Designing a minibinder against a bacterial Single Cache domain-containing protein

The target is a bacterial Single Cache domain-containing protein: MLTRFVKLWMAGLFTLGLMSFPAQAAEHGSANEAKAMVQKAIDAMKKHGVEATVAEINKRDGQYQDRDLYVVVYDMNGKNLAHLNPKMVGKEMFDLTDIDGKFFIRERIELVKAKGKAWQDYKFINPTTKQIEPKSMYVEKFENVIVGCGIYK

The starting binder is: MEKVKEKARELLRIEEKYLKGEISYEDLEEEYEKVIEEIEELTKNTKNKKIKVLVGSIFSLFAYIISEIEGALPFVVRAYSKKIKRDLKKLN

This is the structural model for those sequences.
Amino acid sequence: MLTRFVKLWMAGLFTLGLMSFPAQAAEHGSANEAKAMVQKAIDAMKKHGVEATVAEINKRDGQYQDRDLYVVVYDMNGKNLAHLNPKMVGKEMFDLTDIDGKFFIRERIELVKAKGKAWQDYKFINPTTKQIEPKSMYVEKFENVIVGCGIYK
Amino acid sequence: MEKVKEKARELLRIEEKYLKGEISYEDLEEEYEKVIEEIEELTKNTKNKKIKVLVGSIFSLFAYIISEIEGALPFVVRAYSKKIKRDLKKLN
């Protein structure tokens, strides 16, 4: 499972499972991993329905989280249905702005209406550089919801 | 409108206390959430664009406070505080 990564650390030794992968595993999730997380959620929605899948995402039991990747779900009016932080669930997100005053949730809704699925660029403050830096969220419309997973660029 | 403004000023005071080191990050989050619930109720049916912009800035700072970032970095809190102050002045 993770044994091939342990081999990289142990250069010819057979001490498997002792090595941690902090630096390689502690970094940001990739664009492909974000798309895979969204696809995992949509596949579950196809199999078990939107409401059941939203409930599973909101268990926050690791199925829809990996490092800094997590799945979010909005309705088409901008209501937050699923989020990593339970305090965000049920909040009306339509009027959220970034630091520049851009209504990025409204843009997200329009993108998925127009294209069905898209990468949405938005700005976020990077705490290391202390600069507003681009981030991106993969978003896909499924029935009457938007499923998303964000990455750092 | 006057109650929304009063609650927005209360949030600015909470942010100021945090920036001065008078309350912890955990206290900032808890106190901010309590006031946000009141603002949500006060503004749930508003169509006023200026109020919507103010509320959007307030919720955006709240989303930052509770998001994936460790702590609430003072320069981010200051940036949103300035935006909230500007949005609040436009209601006058």

All structures and outcomes here are predictions from a model, and none has been checked by experiment.

What does E29F+E40D do to the starting binder?

Result: Computed binding goes down. Both glutamates sit on binder helix 2, where E29 forms a salt bridge with target K87 and E40 with target K91. Removing one charge and shortening the other side chain may disturb this pairing, but the variant cannot be placed reliably on the target.

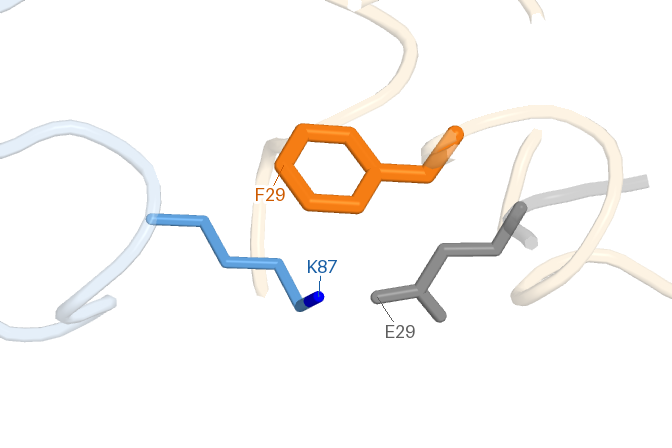
E29F beside target K87, with the old side chain gray, the new one orange and target residues blue. Here and below, any dashes link polar atoms that lie close in one sampled model; only those that persist from model to model count as bonds in the text.

How does E68L, in a binder loop, fare?

Result: The calculation disfavors it, so the start remains the running best. E68 only grazes target F124, K135 and Y152, and the leucine variant has no dependable pose. Such faint contacts do not explain the loss.

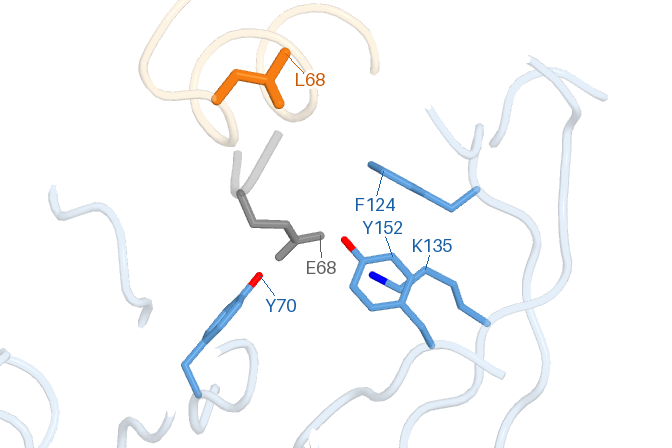
E68L overlaid on the earlier pose, near target Y70, F124, K135 and Y152.

What follows from I36L+K52R, on binder helices 2 and 3?

Result: The modelled interface improves greatly, and both edits are kept. Position 36 has no lasting target contact before or after, and R52 merely brushes target D95, against which K52 rested. However, the binder shifts, bringing its F59 against target M88 and M93 and giving its S60 a further hydrogen bond to target T97. The benefit may be indirect, and neither edit can be credited alone.

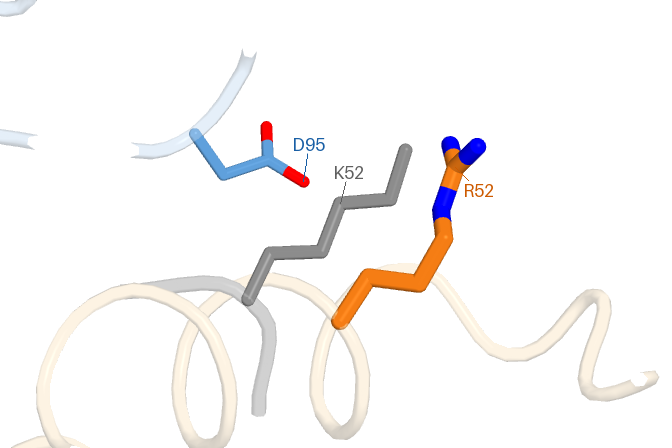
K52R beside target D95.

What happens with A63E, on binder helix 3?

Result: It is predicted to be deleterious. The glutamate keeps alanine's contact with target M88 and reaches target F124, but the pose moves. Binder F59 leaves target M93, and binder S60 and Y80 lose hydrogen bonds to target T97. This hydrophobic spot probably suits a small, uncharged residue better.

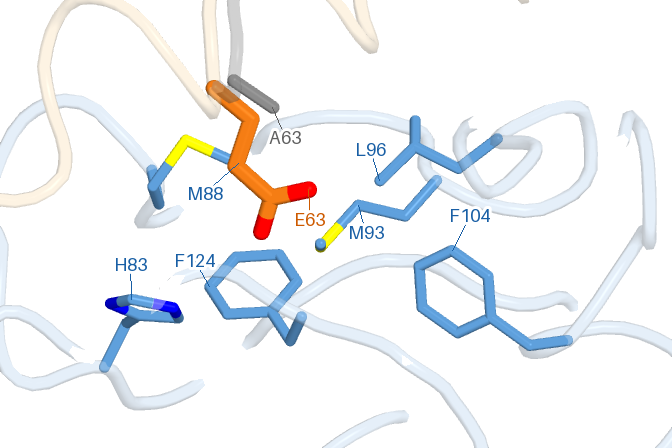
A63E among target H83, M88, M93, L96, F104 and F124.

How does F59Y+E68N compare with the running best?

Result: The modelled interface deteriorates. On helix 3, binder F59 lies against target M88, K91, M93 and L96, whereas tyrosine retains only L96. Binder position 68 loses a glancing contact with target I125, and the shifted pose puts binder R52 near the like-charged target R106. The added hydroxyl may fit poorly, though its effect is not isolated.

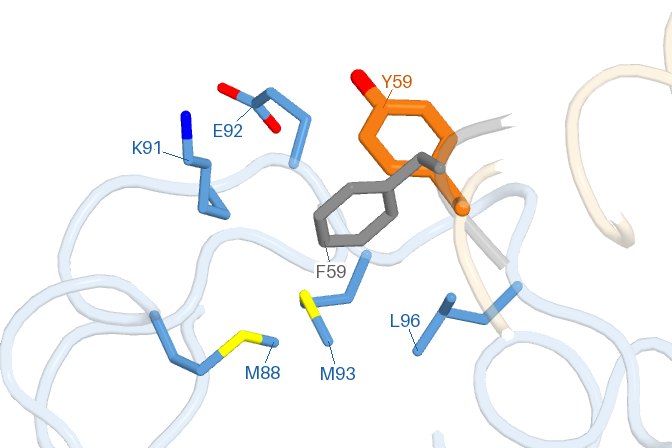
F59Y with target M88, K91, E92, M93 and L96.

And R52Y+F59N?

Result: This pair is predicted to be harmful. Binder Y52 makes no persistent contact, and N59 only skims target L96. As the binder moves, its E40 also loses the salt bridge to target K91. A small polar residue at 59 plausibly gives up too much hydrophobic packing, although R52Y may contribute.

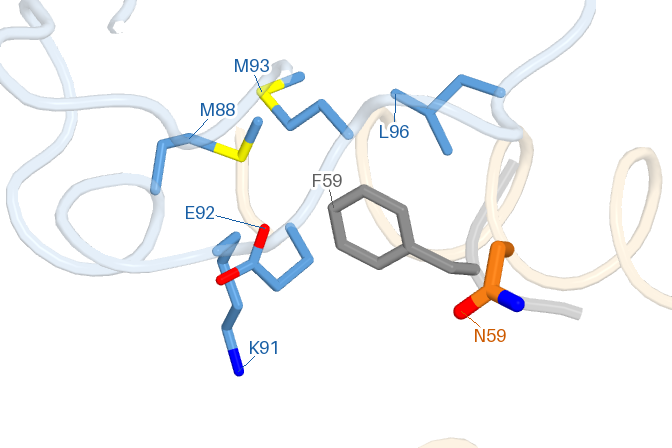
F59N with target M88, K91, E92, M93 and L96.

What is the effect of S60Q+A63L, both on helix 3?

Result: Computed binding goes down sharply. Binder S60 hydrogen-bonds to the backbone and side chain of target T97, while binder A63 sits against target M88. Larger residues may crowd this close approach, but there is no trustworthy pose to confirm it.

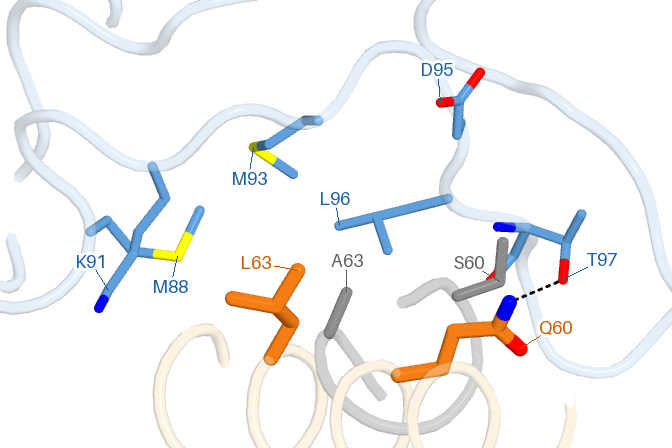
S60Q+A63L near target M88, K91, M93, D95, L96 and T97.

Where does F59I+K83W lead?

Result: Computed binding goes up, making this the running best. On helix 4, binder K83 had no stable partner, but tryptophan lies along target I99, D100 and G101 and hydrogen-bonds to the I99 backbone. Binder I59 keeps target K91 and L96 while releasing the methionines. In the shifted pose, binder F62 meets target K87 and K91, though binder S60 loses its bond to the target T97 side chain. The new loop contact may drive the gain, but the edits are not tested separately.

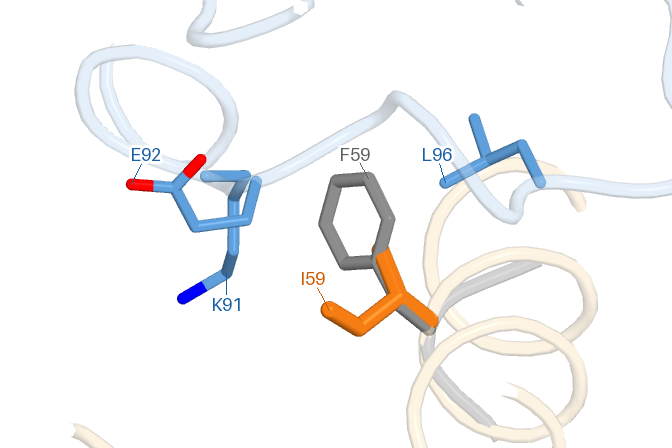
F59I near target K91, E92 and L96, with the old binder overlaid on the new pose.

What about E40Q+R52N?

Result: The calculation strongly disfavors it. In the running best, binder E40 and R52 form salt bridges with target K91 and D95, respectively. Neutral amides cannot supply these charge pairs, which may be why no reliable pose emerges.

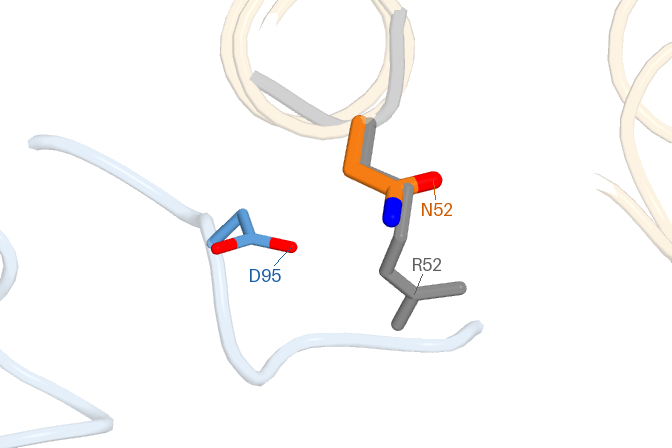
R52N overlaid on the earlier pose, beside target D95.

How does the interface respond to I66S, at the end of helix 3?

Result: The edit is predicted to be beneficial and is carried forward. Isoleucine lay against target N85, K87 and M88. Serine keeps the K87 contact and the backbone hydrogen bond to N85, and adds a side-chain bond to N85. Nearby, binder A63, Y64 and S67 gain contacts with target F124, I132 and I125, respectively. A small polar residue seems to let this segment settle against the target strands.

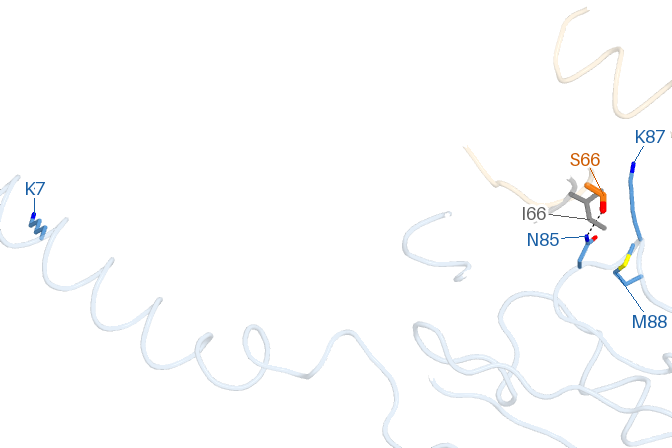
I66S with target K7, N85, K87 and M88.

What comes of E33K+E40D, on helix 2?

Result: The modelled interface deteriorates markedly. Binder E33 had packing and a salt bridge with target K87, and lysine keeps neither. Binder D40 still pairs with target K91, although binder F62 loses its contact there. The charge reversal at 33 is the likelier cause, without being isolated.

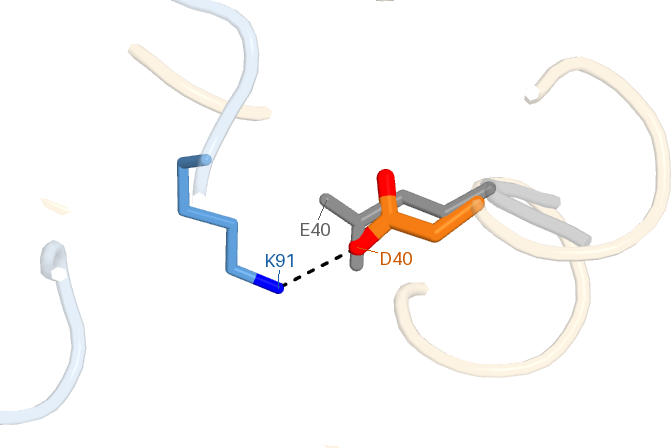
E40D beside target K91.

What does E33A+S60L do?

Result: It is predicted to be very harmful. Binder A33 loses hold of target K87. Binder L60 touches target L96, D98 and F104 but gives up the hydrogen bond to the T97 backbone. The pose shifts, and the strand contacts gained with I66S disappear. The added packing apparently cannot repay these losses.

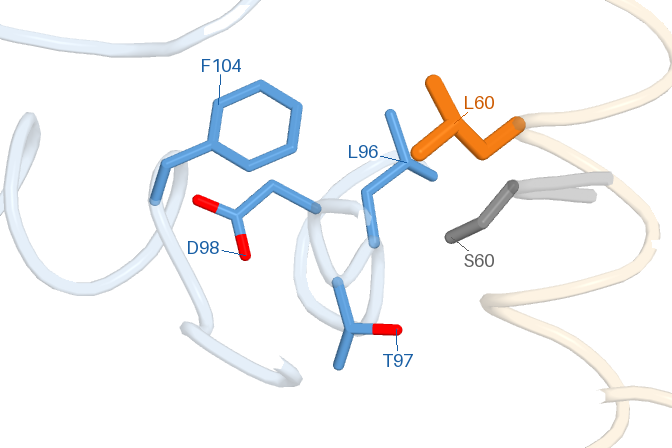
S60L among target L96, T97, D98 and F104.

How does A79R, on helix 4, fare?

Result: The calculation favors it, and it joins the running best. Alanine scarcely reached target I99, whereas arginine rests against it and hydrogen-bonds to its backbone. A long side chain with a donor tip probably suits a loop offering both hydrophobic surface and backbone carbonyls.

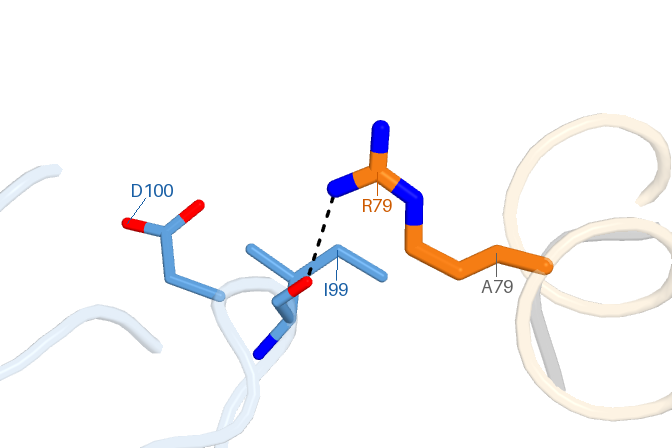
A79R beside target I99 and D100.

What happens with Y64M+R79N?

Result: Computed binding goes down steeply. On helix 3, binder M64 keeps target F124 but trades I132 for I125. Binder N79 still touches target I99, without the backbone bond. Binder A63, I69 and V76 also lose packing, so both the strand and loop contacts suffer, and either edit could be responsible.

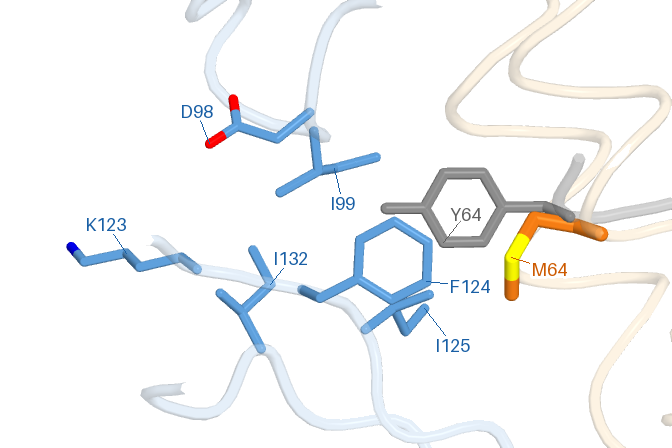
Y64M with target D98, I99, K123, F124, I125 and I132.

What is the effect of S66L?

Result: It is predicted to be deleterious. Leucine touches target N85, K87 and M88, much as isoleucine did, but loses the hydrogen bonds to N85. A new bond from binder Y64 to the target I99 backbone does not compensate. Hydrogen bonding appears to matter more than bulk at position 66.

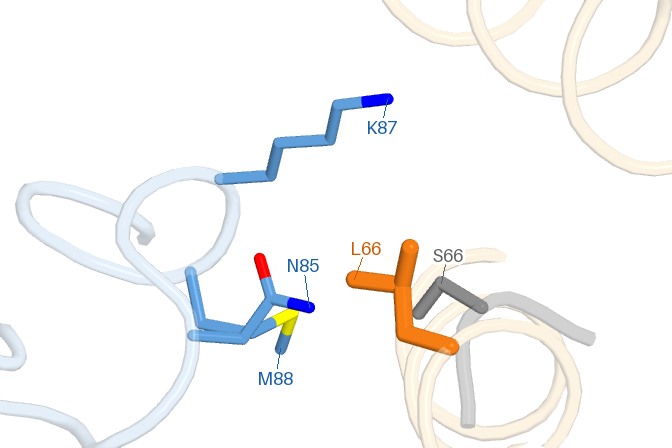
S66L with target N85, K87 and M88.

The best design overall carries I36L+K52R+F59I+I66S+A79R+K83W. Its interface is modelled with confidence, and its computed binding is far above that of the start.

Its sequence is: MEKVKEKARELLRIEEKYLKGEISYEDLEEEYEKVLEEIEELTKNTKNKKIRVLVGSIISLFAYISSEIEGALPFVVRRYSKWIKRDLKKLN

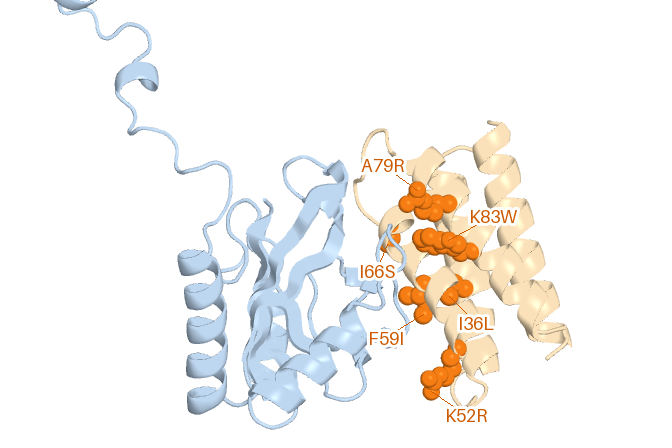
The final complex, with the target pale blue, the binder pale orange and side chains that differ from the start as orange spheres.

What, then, does this target want? The predictions favor complementary charges: acidic residues at binder positions 29 and 33 for target K87 and at 40 for target K91, with arginine at 52 for target D95.

Along binder helix 3, they favor hydrophobic residues interspersed with small ones. Binder I59 meets target L96, binder F62 covers target K87, M88 and K91, and binder Y64 lies on target F124 and I132. Among these, alanine at 63 fits against target M88 and F124, while serines at 60 and 66 hydrogen-bond to target T97 and N85. In the following binder loop, E68 and E70 pair with target K130. On binder helix 4, the large side chains of R79, Y80 and W83 engage the target loop around I99 through packing and hydrogen bonds.

The calculation disfavors glutamate at binder position 63 and leucine at 66 or 68. It also disfavors variants that neutralize or reverse the paired charges, enlarge S60, put a polar group at 59, or replace Y64 and R79, though these warnings rest on combined edits.